# Reading a minibinder interface on MraZ

The surface this binder covers on MraZ, a transcriptional regulator from Actinomycetota, is mostly helical. One helix mixes acidic and nonpolar side chains and ends near a lysine, with a second helical stretch and short pieces of strand alongside. The binder has 64 residues and four helices. All structures and binding effects here are computed, and none is measured.

Target sequence: MQRFVGRYERQVDDKGRLALPSAFRARFEPRCFLARGQDGCIDVMTEEGFDEMVAELLDKVKRGEMSKSQQRALSGDTAEVALDAQGRFLITQELREFSGIEPKAAVIVAGSFDRVEIWNPVQYSQQIEHGSALIKGTSS

Starting binder: NPELERLYLRFVLRLDRRGLGDLAAKADRILRSLTPAQMAEFARAMERMARRNPSYFERLLRAR

Backbone model:
Amino acid sequence: MQRFVGRYERQVDDKGRLALPSAFRARFEPRCFLARGQDGCIDVMTEEGFDEMVAELLDKVKRGEMSKSQQRALSGDTAEVALDAQGRFLITQELREFSGIEPKAAVIVAGSFDRVEIWNPVQYSQQIEHGSALIKGTSS
Amino acid sequence: NPELERLYLRFVLRLDRRGLGDLAAKADRILRSLTPAQMAEFARAMERMARRNPSYFERLLRAR
Repeated sequence: MQRFVGRYERQVDDKGRLALPSAFRARFEPRCFLARGQDGCIDVMTEEGFDEMVAELLDKVKRGEMSKSQQRALSGDTAEVALDAQGRFLITQELREFSGIEPKAAVIVAGSFDRVEIWNPVQYSQQIEHGSALIKGTSS
Repeated sequence: NPELERLYLRFVLRLDRRGLGDLAAKADRILRSLTPAQMAEFARAMERMARRNPSYFERLLRAR
């Protein structure tokens, strides 16, 4: 499985579409799978990544680690979306609401090794500052 | 529910065919060990995902 790395600034258009950075497009074409990410981002997964997420859901059900409201939110908000010829896909309204992303908004598109993440920039900056402080033991 | 059992068998076989054999074996063991209540919870989540992602589940049920 190829790893995703890098950070890109992009803008969601007035219809809620986002162009994937060209570095990531070939690994997803012709489609990608969107889901609720950790800490309020949107996860963008390959079909293999989505298979793995489904298997993890099964495991969490077995271990009793998800509430019924979490199961409804996750299973109801996942989406297979097509990439167009320009590498654009629709971020569903449910996922935009979850992640605090308005139409026309700036977003961060970040590689996270086994997946791509879409972030509200304020939330992304907060995550980077928190993680950097834990690693270095200093506030920045 | 025989439709869900068929879906899960094909999902496990798909994982194995994609080289995810360890994950396939884990999923198979868990499916065999679910209580009826746990199976019902998982089935409802899968039904919601199928309504949201019909092309994925259509490929799962039809592909070889």

Each variant makes one or more swaps in the binder and is compared with the running best, initially the starting design.

## The long target helix and its flanks

The first variant combines Leu15 to Arg, Ser33 to Arg and Leu34 to Met. Leu15 rests against target Asp51, while Ser33 hydrogen-bonds to target Lys62 and Leu34 leans on it. The predicted verdict is a large loss. No reliable bound arrangement emerges. Arginine beside a lysine could be repelled, but the three swaps cannot be separated.

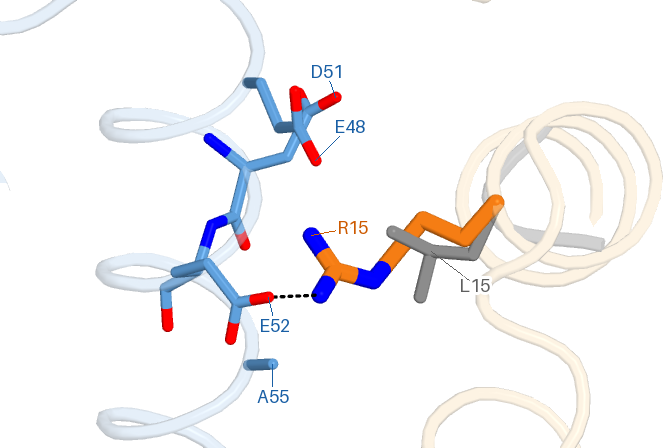
Leu15 to Arg near target Glu48, Asp51, Glu52 and Ala55, with the old side chain gray, the new one orange and target residues blue. Here and below, any dashes link polar atoms that lie close in one sampled model; the text follows the consensus of the predictions, so the two can differ.

Consider Phe11 to Asn, Phe42 to Trp and Tyr56 to His. Phe11 covers target Asp51, Val54 and Ala55, and Phe42 meets target Leu57, Leu58 and Val61. Tyr56 lies against target Phe33, Glu47 and Phe50, hydrogen-bonding to Asp51 and, through its backbone, Glu80. Predicted affinity is sharply lowered. The docking is uncertain, perhaps because three aromatic contacts are disturbed together.

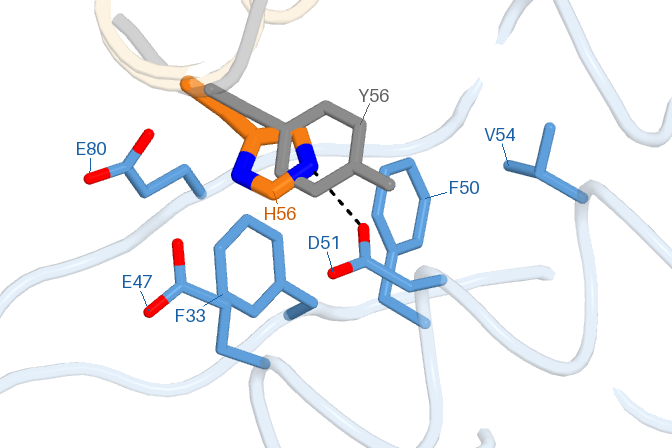
Tyr56 to His among target Phe33, Glu47, Phe50 and Asp51.

Ala45 only grazes target Leu57 and Ser75. Swapped into the running best, Ala45 to Gly impairs predicted binding. Glycine makes no lasting contact, and binder Phe42 loses target Leu57, although Glu41 reaches target Val61. Removing the methyl group probably leaves space unfilled and loosens helix 3.

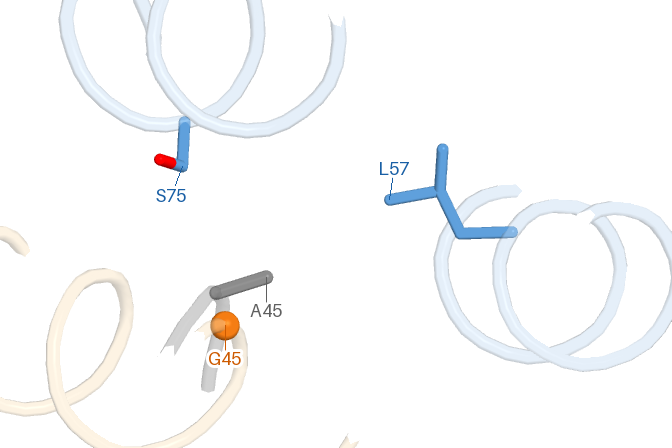
Ala45 to Gly beside target Leu57 and Ser75.

Leu34 sits in a binder loop against target Lys62. Modeling suggests that, with Leu34 to Gly, the binder loses much of its affinity. No dependable placement is found. Leucine may both cover the lysine's hydrocarbon stem and steady the loop, which glycine cannot do.

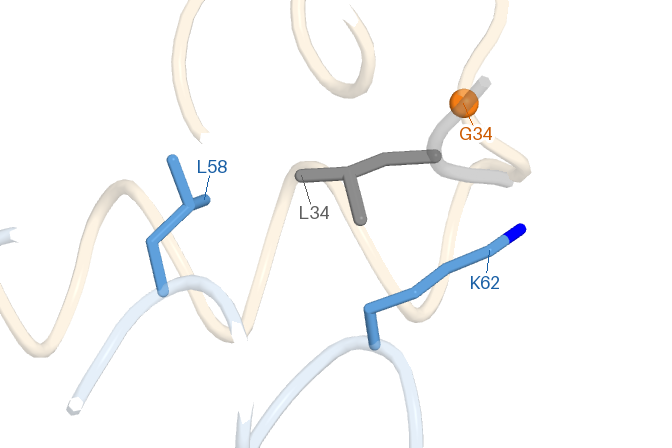
Leu34 to Gly, laid onto the earlier design's pose, near target Leu58 and Lys62.

## Binder helix 3 and the acidic face

When Ala45 to Ile replaces the methyl that skims target Leu57 and Ser75, predicted binding improves. Isoleucine reaches target Gln71. Binder Glu41 gains target Val61 and a hydrogen bond to Gln71, and binder Met49 takes up the Leu57 contact that Phe42 gives up. As with the glycine result, the likely explanation is spare room that a larger nonpolar group can fill. Ile45 is carried forward.

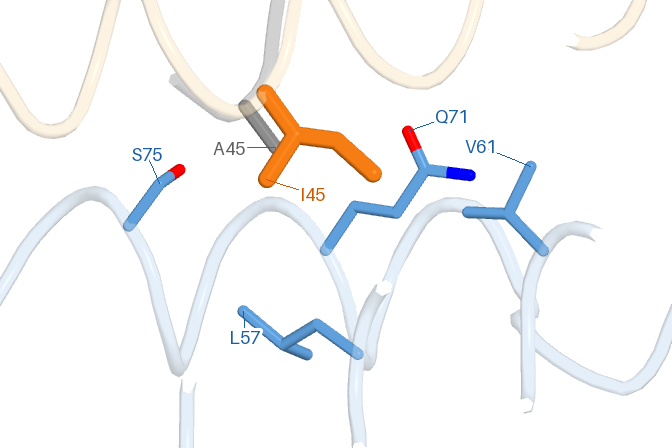
Ala45 to Ile among target Leu57, Val61, Gln71 and Ser75.

Next come Leu20 to Met, Leu23 to Arg and Met49 to Leu. Leu20 touches target Glu48, Leu23 touches target Glu52 and Ala55, and Met49 touches target Phe50, Leu57 and Ser75. The predicted verdict is a gain. Met20 spans target Glu48 and Glu52, Arg23 lies against Glu52, and Leu49 meets Ser75 and Thr78. Positive charge plausibly suits this acidic face, but no single swap can claim the credit. All three join the running best.

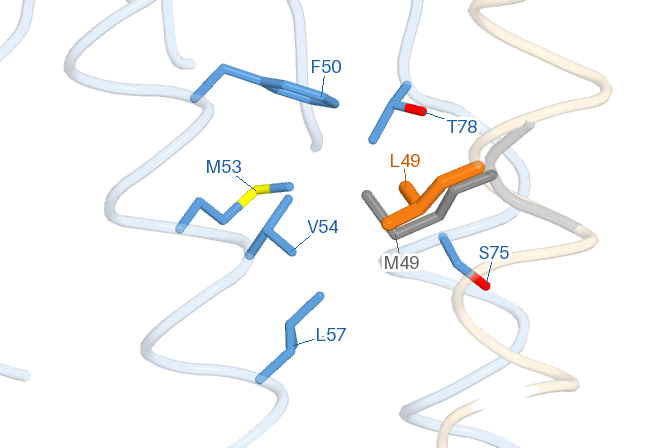
Met49 to Leu among target Phe50, Leu57, Ser75 and Thr78.

Consider Phe11 to Met, where the ring covers target Asp51, Val54 and Ala55. Predicted affinity is neither appreciably raised nor lowered. Methionine keeps all three partners, and binder Tyr8 moves onto target Val54 and Ala55. Nonpolar bulk seems sufficient here without a ring. Phe11 stays.

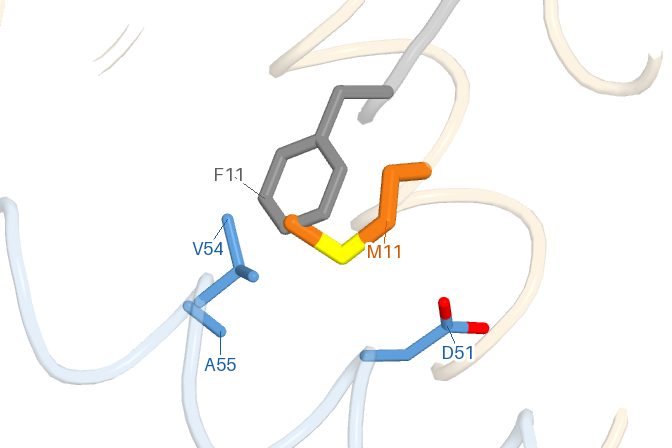
Phe11 to Met over target Asp51, Val54 and Ala55.

Leu49 nestles against target Ser75 and Thr78. Placed in the running best, Leu49 to Thr weakens predicted binding. Threonine touches only target Phe50, and binder Arg52 no longer rests on target Gly76. A short, polar side chain probably fills this largely nonpolar space poorly.

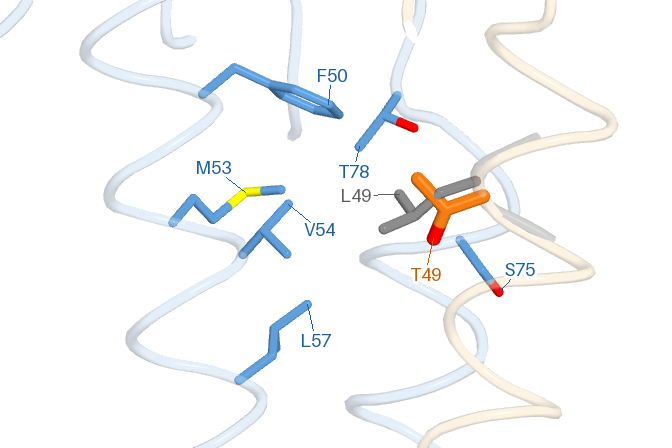
Leu49 to Thr near target Phe50, Ser75 and Thr78.

## Binder helix 1 at target Asp51

Arg18 lies along target Glu48 and Asp51, forming a salt bridge with the latter. Modeling suggests that, after Arg18 to Gln, the binder roughly retains its affinity. Glutamine hydrogen-bonds to Asp51, so a neutral donor appears adequate, perhaps because binder Arg14 also pairs with that carboxylate. Arg18 is kept.

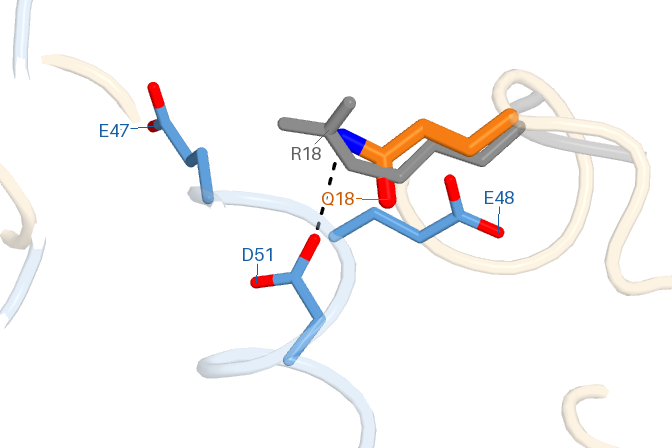
Arg18 to Gln near target Glu47, Glu48 and Asp51.

Leu15 also borders target Asp51. When Leu15 to Lys is introduced, predicted binding declines steeply. Lysine forms a salt bridge with target Glu52, but binder Lys26 loses its bridge to target Asp59, and binder Arg14 and Arg18 pack less extensively. Leucine may brace its neighbors in a way a charged residue cannot, which would also fit the earlier Arg15 variant. A new ion pair does not guarantee a gain.

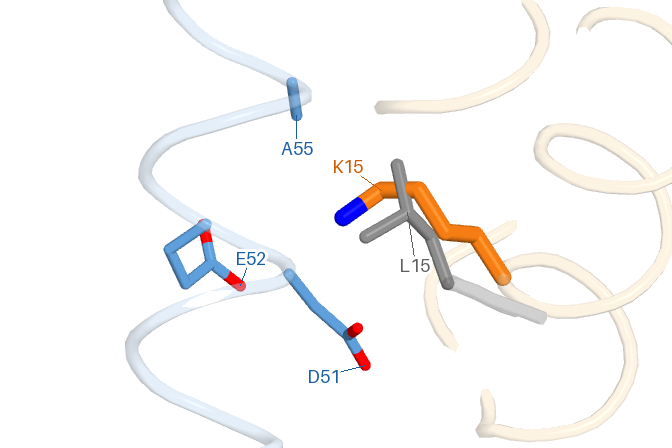
Leu15 to Lys near target Asp51, Glu52 and Ala55.

## Around the target's strands

This variant joins Met46 to Lys, Arg52 to Gln and Tyr56 to Asp. Met46 touches target Val54. Arg52 hydrogen-bonds to the backbone of target Gly76 and Thr78 and pairs with Glu94, while Tyr56 sits among target Phe33, Glu47, Phe50 and Asp51. The predicted verdict is a heavy loss. The binder finds no convincing position. Lysine against valine and aspartate among acids are both plausible causes, though neither is tested alone.

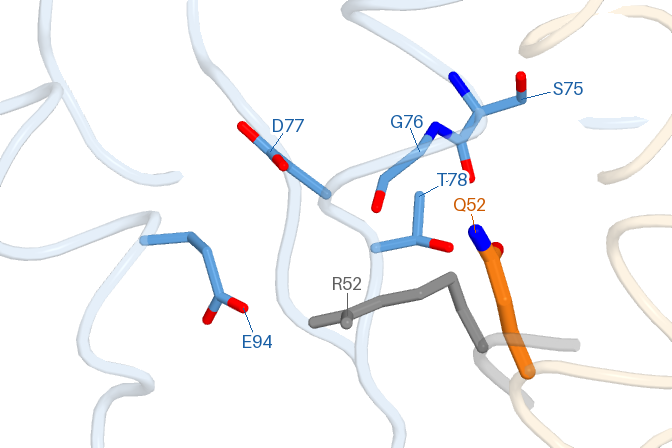
Arg52 to Gln, laid onto the earlier design's pose, near target Gly76, Thr78 and Glu94.

Consider Arg52 to Lys alone, at the residue linking target Gly76, Thr78 and Glu94. Predicted affinity is essentially unchanged. Lysine keeps only the hydrogen bond to the Gly76 backbone, suggesting that the Glu94 salt bridge adds little. Arg52 remains.

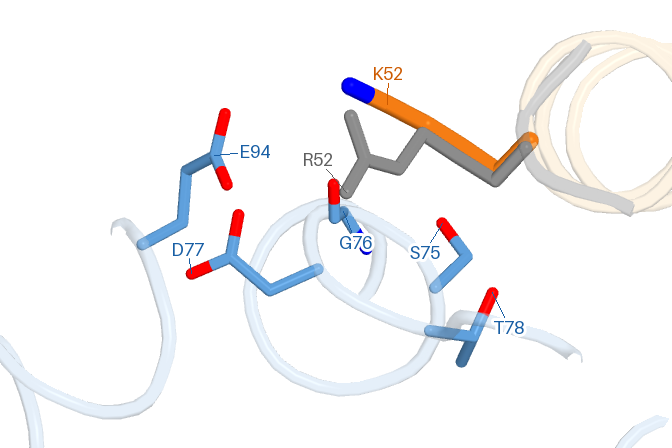
Arg52 to Lys beside target Gly76, Thr78 and Glu94.

Tyr56 packs with target Phe33, Glu47 and Phe50 and hydrogen-bonds to Asp51. Swapped into the running best, Tyr56 to Ile greatly impairs predicted binding. Isoleucine keeps the first three partners and the backbone bond to target Glu80 but loses Asp51, and binder Arg14 loses its bridge to target Glu47. The site seems to need tyrosine's long ring and hydroxyl, consistent with the variants carrying histidine or aspartate.

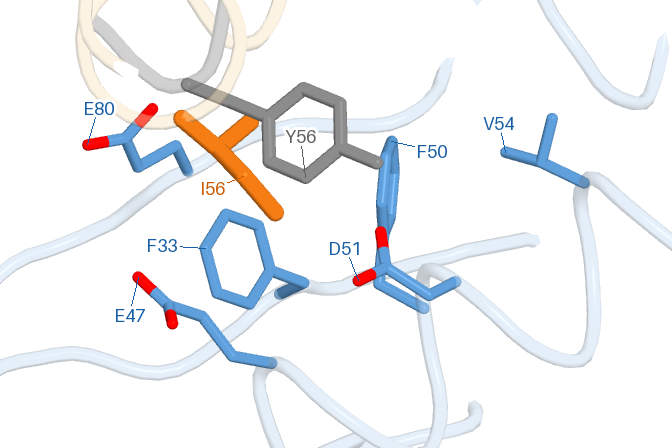
Tyr56 to Ile among target Phe33, Glu47, Phe50, Asp51 and Glu80.

## Along binder helix 3 and the following loop

Glu41 touches target Val61 and hydrogen-bonds to Gln71. Modeling suggests that, with Glu41 to Ala, affinity stays about level. Alanine merely brushes Val61. The hydrogen bond therefore looks dispensable, and an unlikely source of the gain from Ile45. Glu41 is retained.

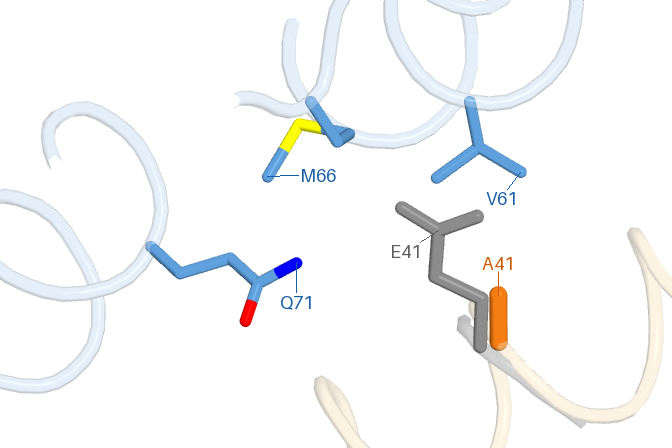
Glu41 to Ala near target Val61, Met66 and Gln71.

Arg18 pairs with target Asp51, Asn53 hydrogen-bonds to target Thr78 and the Glu80 backbone, and Arg59 pairs with target Glu47 and Glu80. When Arg18 to Lys, Asn53 to Trp and Arg59 to Ser are introduced together, predicted binding falls sharply. Lys18 switches to target Glu47, and Ser59 has no steady partner. Trp53 spreads over target Phe33, Phe50 and Thr78 through Glu80 without asparagine's hydrogen bonds. Added bulk apparently cannot offset the lost polar links, though blame cannot be apportioned.

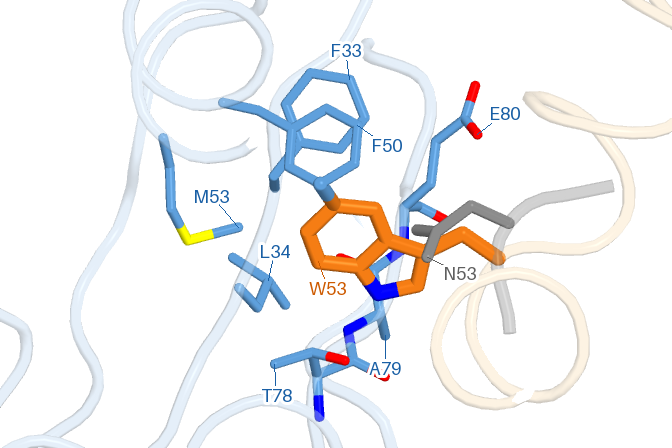
Asn53 to Trp among target Phe33, Phe50, Thr78, Ala79 and Glu80.

Leu49 to Phe enlarges the side chain beside target Ser75 and Thr78. The predicted verdict is a loss. The ring reaches target Phe50, Met53, Leu57, Leu74 and Thr78 but leaves Ser75. These richer contacts do not explain the result. Taken with threonine, it suggests a space suited to intermediate size.

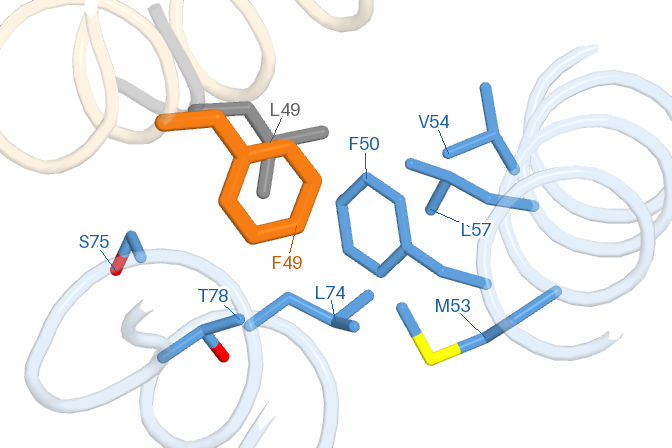
Leu49 to Phe among target Phe50, Met53, Leu57, Leu74 and Thr78.

Consider Met20 to Leu, Arg23 to Ala and Leu49 to Met. Met20 touches target Glu48 and Glu52, Arg23 touches Glu52, and Leu49 touches Ser75 and Thr78. Predicted affinity is lowered. Leu20 keeps only Glu52, Ala23 makes no stable contact, and Met49 returns to target Phe50, Leu57 and Ser75. Two swaps restore starting residues, so the result supports the earlier trio without singling out a member.

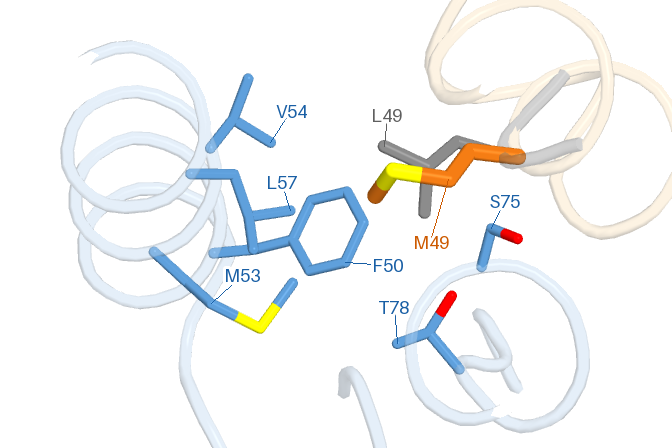
Leu49 to Met among target Phe50, Leu57, Ser75 and Thr78.

Phe11 covers target Asp51, Val54 and Ala55, Phe42 meets target Leu58 and Val61, and Ile45 meets target Gln71. Made together, Phe11 to Val, Phe42 to Lys and Ile45 to Leu severely impair predicted binding. No trustworthy complex results. Placing lysine's charge against leucine and valine is a likely cost, but the other swaps may contribute.

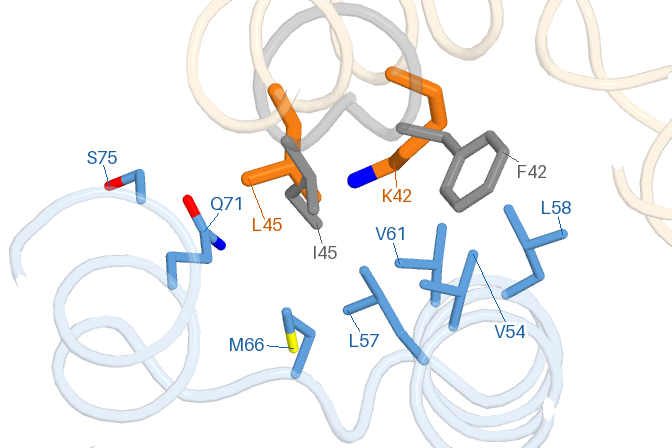
Ile45 to Leu and Phe42 to Lys near target Leu57, Leu58, Val61 and Gln71.

## The whole interface

The overall best carries Leu20 to Met, Leu23 to Arg, Ala45 to Ile and Met49 to Leu. It is predicted to bind far better than the starting design, with a confidently modeled interface.

Final binder: NPELERLYLRFVLRLDRRGMGDRAAKADRILRSLTPAQMAEFARIMERLARRNPSYFERLLRAR

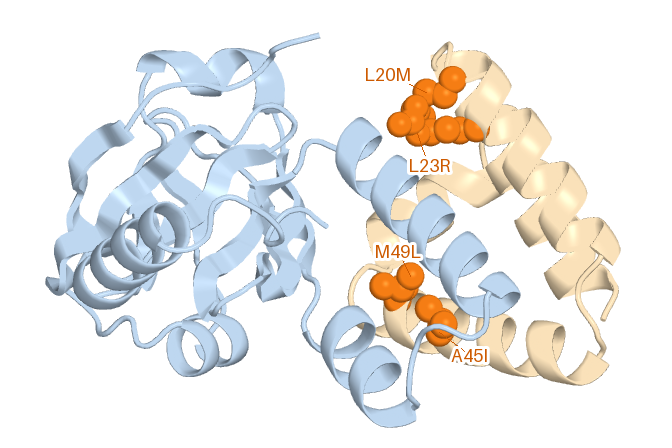
The final complex, with the target pale blue, the binder pale orange and side chains that differ from the start as orange spheres.

The predictions favor a binder with well-fitted nonpolar side chains and a few precise polar links. Single swaps support Tyr56 between target Phe50 and Asp51, Leu15 beside target Asp51, Leu34 against target Lys62, Ile45 near target Gln71, and a medium-sized Leu49 by target Ser75 and Thr78. Binder Met20 and Arg23 on the acidic face, Phe42 on target Leu58 and Val61, and Asn53 and Arg59 near target Glu80 have support only from combined swaps.

There is latitude at binder positions 11, 18, 41 and 52, which accept methionine, glutamine, alanine and lysine respectively. The predictions discourage glycine at 34 or 45, positive charge at 15, threonine or phenylalanine at 49, and replacing Tyr56, even with another nonpolar residue.